The target was ribonuclease HII from Mesomycoplasma ovipneumoniae, a member of an enzyme family that cleaves RNA in RNA/DNA hybrids. The site combined loops and short helices near its N-terminus with a strand and neighbouring residues toward its C-terminus. The binder was a nanobody, numbered here sequentially rather than by an antibody scheme.

Target sequence: MNTPTILYKENMFKLNIEDTLTQYNKILGIDEAGRDCCVRPLVVAGVVLPKNFKSDLINDSKKLLESKREKAYELIIQNAIEYKIEFASAEYVDEFNPKQATRNLMNKIVKEFNDIDLIITDFEPVTSTNIKQLNLIKGDSQSLNVAAASILAKVARD

Starting nanobody: QVQLQESGGGLVQPGGSLRLSCAASGLIFNRYAMGWFRQAPGKEREFVAMILVAIDHTDYADSVKGRFTISRDNGKNTVYLQMDSLKPEDTAVYYCAARQYLGGDFSEEEFYDSWGQGTQVTVSS

The two are predicted to dock like this:
Amino acid sequence: MNTPTILYKENMFKLNIEDTLTQYNKILGIDEAGRDCCVRPLVVAGVVLPKNFKSDLINDSKKLLESKREKAYELIIQNAIEYKIEFASAEYVDEFNPKQATRNLMNKIVKEFNDIDLIITDFEPVTSTNIKQLNLIKGDSQSLNVAAASILAKVARD
Amino acid sequence: QVQLQESGGGLVQPGGSLRLSCAASGLIFNRYAMGWFRQAPGKEREFVAMILVAIDHTDYADSVKGRFTISRDNGKNTVYLQMDSLKPEDTAVYYCAARQYLGGDFSEEEFYDSWGQGTQVTVSS
């Protein structure tokens, strides 16, 4: 009888990896929206939040109603040290397919930030930089900065 | 399926050193945190050290800081625990553990979803 391999229980889950990464001062979170075939345009966002920033509103962004997601967007814009949002047209995505277009935008957006100590992403790596990276499985569920980027990308696309 | 195999345990005198190894398979090594835990006779298992493999970020229990060093070799999918200045209180079975989800406290054993069988370290004169 085997104990099942369990991903973390929902009630134990927190957006807090940044709390253990105290040696890094400027952490860039990156995520995208609109990568599926039924949604255009493609949007990538990057966000740097202040050290020790906390927000319950960001923690549950995937479950939020549209109005609460818009409130989280405003909170992020008001509190971020830096943020950037990049768009790709339908023509661009057609030329490069969605995966490559996402990577191209991620590579572009990283160049727009200064003095980044660490990059955190939702799985996809940034390929144009030597900055240390965590390319997390379900990164928008583990990193506040990635969750914030996810919110910016989703709201901007809509 | 993730599999972890520890090695390098043994008998050592106080003040001595040992190096433990943990070979990992069945995982994308750079996406995991790896940890060492230990369990002394009659005690609960306790956190020793952890490493975020991708960025070489480490942390240690207070009781071992300055004496133990965790490291990794990505080419061999292996994590090491260098244990220096060993004390009788370090006597325990040492377990390697891995976790895929990296949120939460790295010292909480319940977040580690894969475990080795353990290796005995005995510090005795």

All structures and outcomes were computed, and none was tested experimentally.

## Trial 1: CDR3

Tyr101Phe + Leu102Val came out about level with the starting design in the prediction and was not kept. Phe101 still lay against the target's Phe13 and Gln142 but lacked the hydroxyl for a hydrogen bond to the Ser141 backbone. Val102 preserved leucine's contacts with target Ile17, Leu136 and Gln142, suggesting that a smaller hydrophobic side chain could serve.

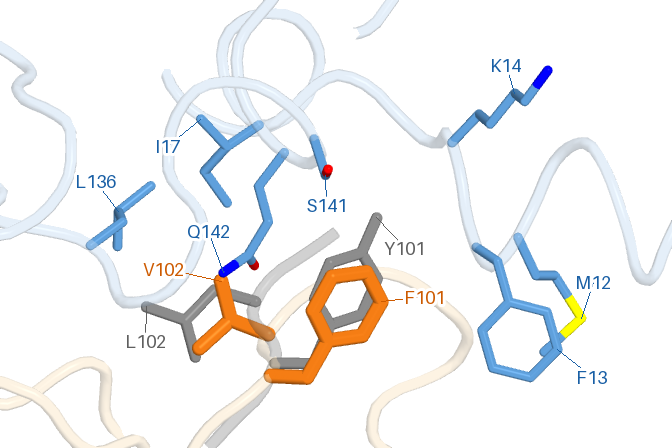
Tyr101Phe + Leu102Val near target Phe13, Ile17, Leu136 and Gln142, with old side chains gray, new ones orange and target residues blue. The close-ups each come from a single predicted structure, whose polar contacts are dashed; the text counts only contacts that most of the models share.

## Trial 2: CDR3

Gly103Ala + Phe111Asp came out ahead in the prediction and became the current lead. Ala103 kept its backbone hydrogen bond to target Gln142 and added packing against that residue. Asp111 traded contact with target Met12 for a salt bridge to Lys9. Either edit could have helped.

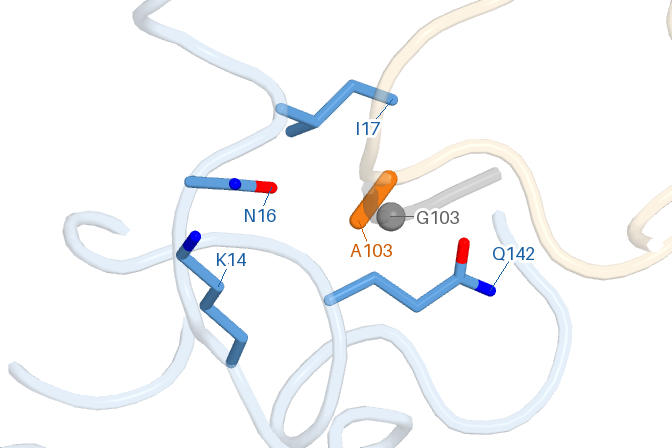
Gly103Ala beside target Asn16, Ile17 and Gln142.

## Trial 3: CDR2

Ala54Phe + His57Asn fell far behind the current lead, with no reliable predicted pose. Ala54 had only grazed target Gln133 and Leu134, while His57 had rested on Leu21 and hydrogen-bonded to Gln23 and the Thr20 backbone. Phenylalanine may have crowded the strand, or asparagine may have replaced the ring poorly.

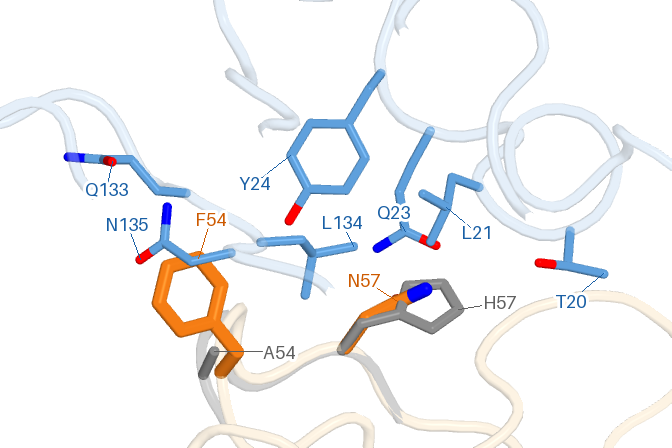
Ala54Phe + His57Asn laid onto the earlier pose, near target Leu21, Gln23 and Leu134.

## Trial 4: CDR2 and CDR3

With Ile55Thr + Tyr101Glu + Asp111Ser, the design came out far behind and could not be placed confidently. Ile55 had nestled among target Tyr24, Leu118 and Leu134, and Tyr101 against Ile6 and Met12. Polar replacements probably suited these greasy patches badly, and Ser111 also removed the charge that paired with target Lys9.

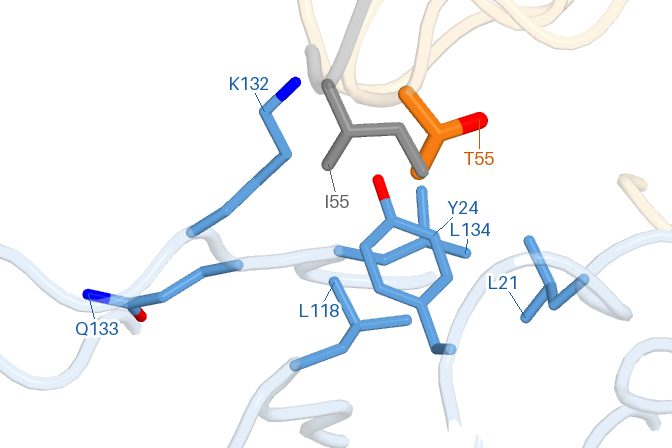
Ile55Thr among target Tyr24, Leu118 and Leu134.

## Trial 5: CDR2 and CDR3

Leu52Ile + Asp111Tyr moved ahead in the prediction and became the current lead. Position 52 stayed in only faint contact with target Leu21 and Leu134. Tyr111 exchanged the Lys9 salt bridge for a hydrogen bond to target Asn11, so that charge pair appeared dispensable. The pose also shifted, bringing the binder's Tyr101 onto target Lys138 and Ile55 off Leu118, which left the source of the gain uncertain.

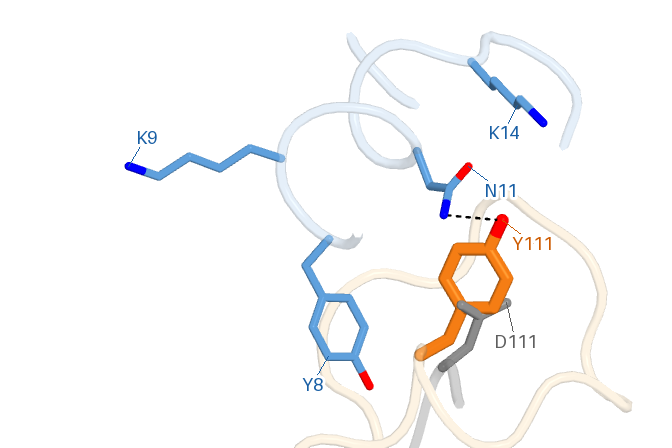
Asp111Tyr near target Lys9 and Asn11.

## Trial 6: CDR1 and CDR3

The prediction put Arg31Asp + Ala103Gly far behind the current lead. Arg31 had lain against target Phe123, whereas the short, acidic Asp31 merely brushed Ile137. Gly103 retained the backbone bond to target Gln142 but lost the packing, and the pose moved. Reduced surface contact at both positions was a plausible cause.

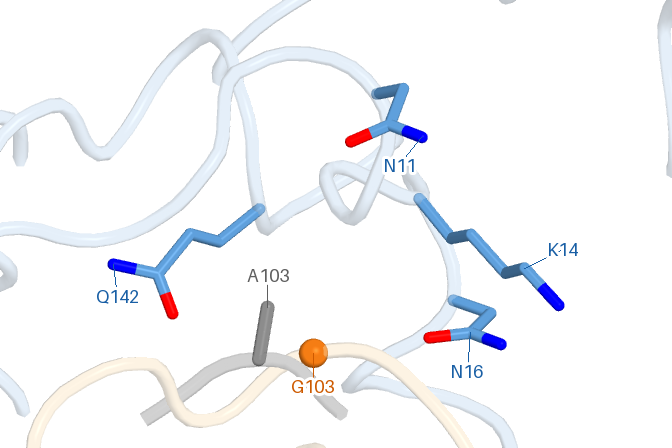
Ala103Gly near target Asn16 and Gln142.

## Trial 7: CDR2 and CDR3

Ala54Gln + Gln100Asn came out ahead and took over as the current lead. Gln54 reached where alanine had not, packing against target Leu134 and hydrogen-bonding to both the backbone and side chain of Asn135. An amide can donate and accept hydrogen bonds, which suits a strand edge. Asn100 stayed on target Ile137 and gained a backbone bond to Gln142. Elsewhere the binder's Ile28 and Arg31 added packing, while Ile55 lost some contacts.

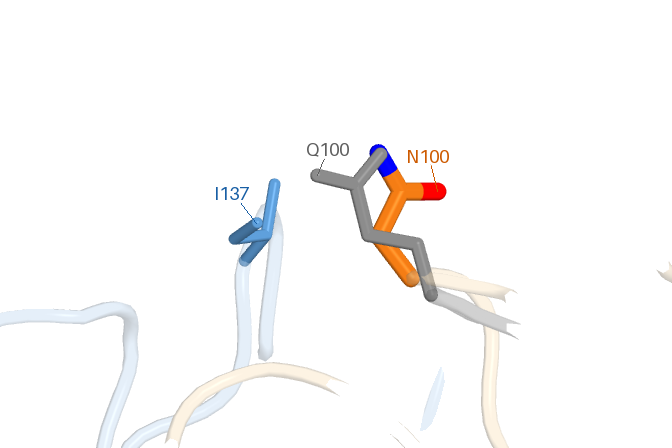
Gln100Asn beside target Ile137.

## Trial 8: CDR1 and CDR3

Ile28Thr + Arg31Phe + Phe106Leu finished ahead in the prediction, becoming the current lead. Phe31 gave up arginine's hydrogen bonds to the target backbone but kept the packing on Phe123, Asn135 and Ile137 and extended it to Pro4. Thr28 let go of target Phe123, and Leu106 scarcely reached Thr20. Since those edits shed contacts, an aromatic ring on a largely hydrophobic patch was the likeliest benefit, though it was never tested alone.

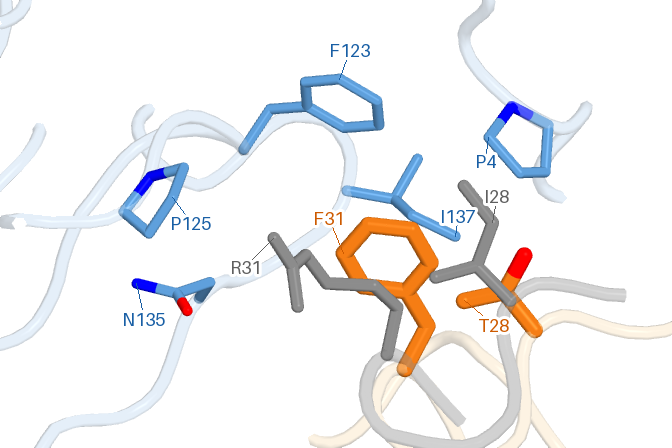
Ile28Thr + Arg31Phe near target Pro4, Phe123, Asn135 and Ile137.

## Trial 9: CDR2 and CDR3

His57Ser + Leu102Thr landed far behind the current lead, without a dependable pose. Serine was probably too short to replace His57 against target Leu21 and Gln23. Threonine resembles the valine tolerated earlier, but would bring a hydroxyl to where Leu102 had met target Leu136.

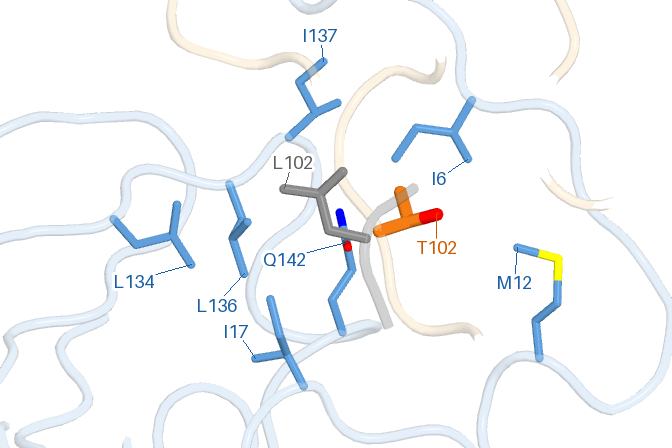
Leu102Thr laid onto the earlier pose, near target Ile17, Leu136 and Gln142.

## Trial 10: CDR2

Ile55Val + His57Ser came out behind in the prediction. Val55 still packed against target Lys132 and Leu134, but Ser57 lost the Leu21 packing and the Gln23 hydrogen bond, pointing to histidine's removal as the likelier cost. Because a pose survived here with Ser57, Thr102 probably contributed to the previous trial's larger drop.

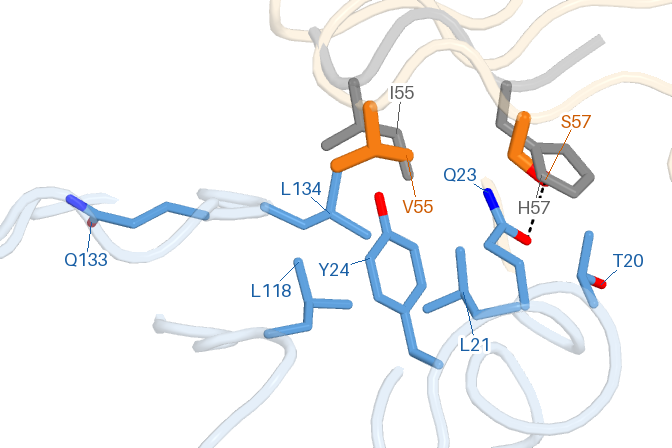
Ile55Val + His57Ser near target Leu21, Gln23 and Leu134.

## Trial 11: CDR2 and CDR3

Ile52Trp + Leu102Thr + Tyr111Glu trailed the current lead by a wide margin, and no convincing pose emerged. Tryptophan added bulk where Ile52 had just skimmed the target, and threonine again put polarity beside target Leu136. Glutamate removed a ring that by then rested on target Lys9 and Met12. Aspartate had been accepted there earlier, so negative charge alone was a weak explanation.

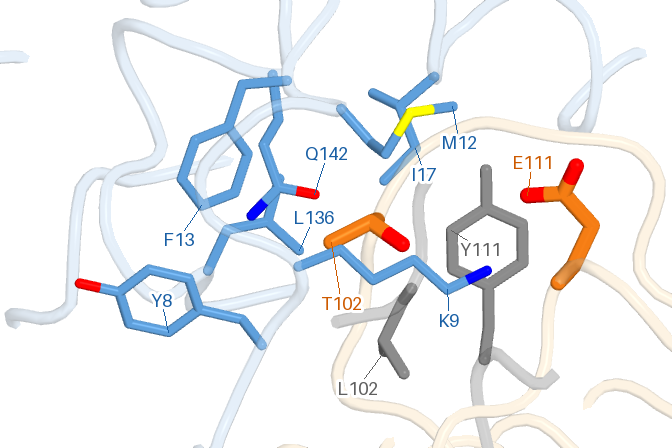
Leu102Thr + Tyr111Glu near target Lys9, Met12 and Leu136.

## Trial 12: CDR3

Asn100Asp + Leu102Gly + Tyr111Trp also came out far behind, with its placement unresolved. Asn100 had touched target Ile137 and bonded to the Thr5 backbone, and aspartate lacks its side-chain donor. Glycine removed the side chain facing target Leu136, while tryptophan enlarged the ring by Lys9 and Met12. Their effects could not be separated.

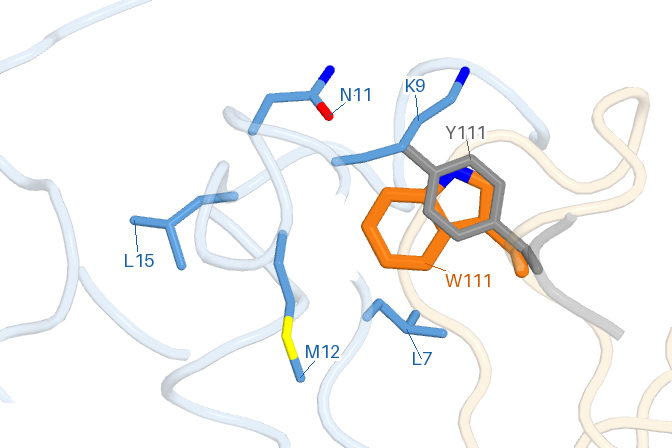
Tyr111Trp near target Lys9, Asn11 and Met12.

## Trial 13: CDR2 and CDR3

For Ile52His + Gly104His, the prediction fell far behind the current lead and gave no trustworthy pose. Gly104 had hydrogen-bonded through its backbone to target Thr20, a close approach that a side chain might obstruct. His52 also introduced a polar ring near target Leu21 and Leu134.

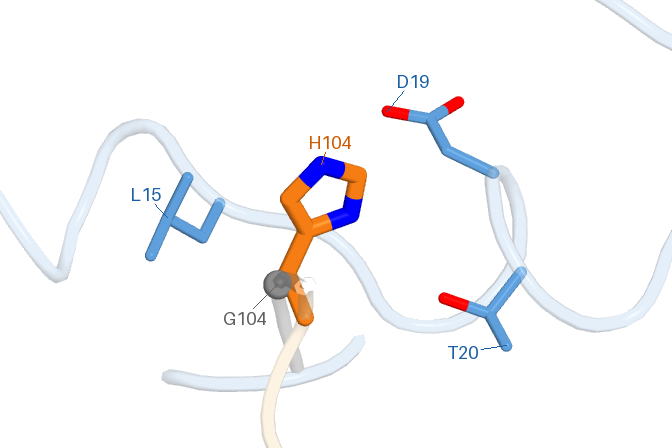
Gly104His laid onto the earlier pose, near target Leu15, Asp19 and Thr20.

## Trial 14: CDR1 and CDR2

Met34Ile + Gln54Ala + Ile55Val came out far behind. Position 34 had no persistent target contact before or after. Ala54 lost glutamine's packing and its hydrogen bonds to target Asn135, and Val55 moved from Leu134 toward Tyr24. This supported a role for Gln54, although the other edits may have contributed.

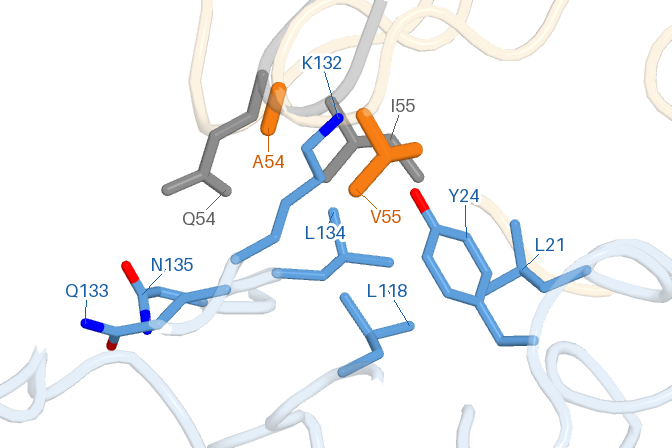
Gln54Ala + Ile55Val near target Tyr24, Leu134 and Asn135.

## Trial 15: CDR3

Tyr101Ala + Glu110Leu ended behind the current lead in the prediction. Tyr101 had packed against target Ile6, Met12 and Gln142 and bonded to the Met12 backbone, whereas alanine hardly reached this surface. Position 110 lost only a glancing contact with target Lys9, so the missing ring was the more probable cause.

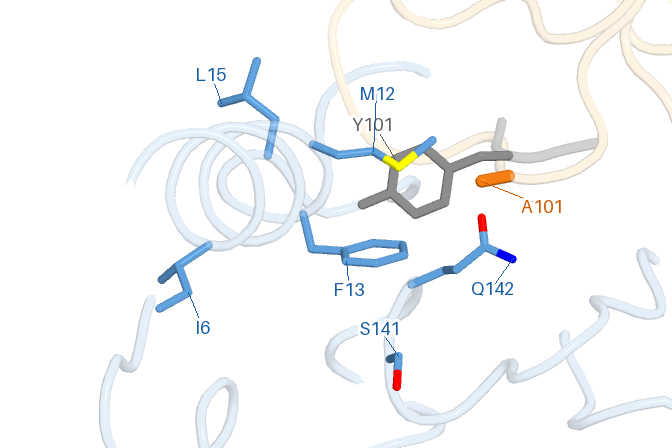
Tyr101Ala near target Ile6, Met12 and Gln142.

## Trial 16: CDR3

Leu102Trp + Ala103Tyr came out far behind the current lead. Both positions kept their backbone bonds to target Gln142, and Trp102 even added packing on Ile17 and Gln142. However, Tyr103 lost alanine's fit against target Leu15, Asn16 and Gln142, and the pose shifted, pulling the binder's Tyr101 and Tyr111 off Met12. The added bulk probably displaced the loop.

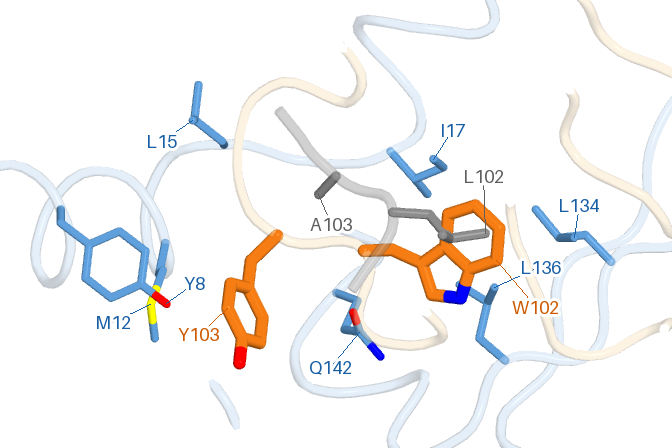
Leu102Trp + Ala103Tyr near target Leu15, Ile17, Leu136 and Gln142.

## What this target wants

The best design came from trial 8. It was far ahead of the start in the prediction, with a confidently modelled interface, and carried Ile28Thr + Arg31Phe + Leu52Ile + Ala54Gln + Gln100Asn + Gly103Ala + Phe106Leu + Phe111Tyr.

Final nanobody: QVQLQESGGGLVQPGGSLRLSCAASGLTFNFYAMGWFRQAPGKEREFVAMIIVQIDHTDYADSVKGRFTISRDNGKNTVYLQMDSLKPEDTAVYYCAARNYLAGDLSEEEYYDSWGQGTQVTVSS

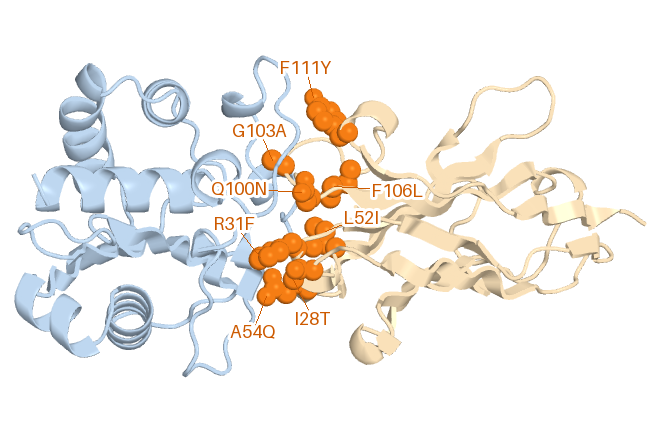
The final complex, with the target pale blue, the binder pale orange and side chains that differ from the start as orange spheres.

In CDR1 and CDR2, the predictions favored an aromatic at 31 against target Phe123 and Ile137, glutamine at 54 bonding to Asn135, a hydrophobic side chain at 55 on Leu134, and histidine at 57 by Leu21 and Gln23.

In CDR3, they favored a neutral amide at 100 by target Ile137, a ring at 101 near Met12, and a medium-sized aliphatic at 102 on Leu136. Small residues followed, with Ala103 against target Gln142 and Gly104 at Thr20. Tyrosine suited 111, although that position had accepted varied chemistry.

Every edit came in combination, so these preferences remained inferences. The predictions argued against bulk at 52 and 102 to 104, polar side chains at 55 and 102, acids at 31, 100 and 101, and trimming 54, 57 or 101 to small residues.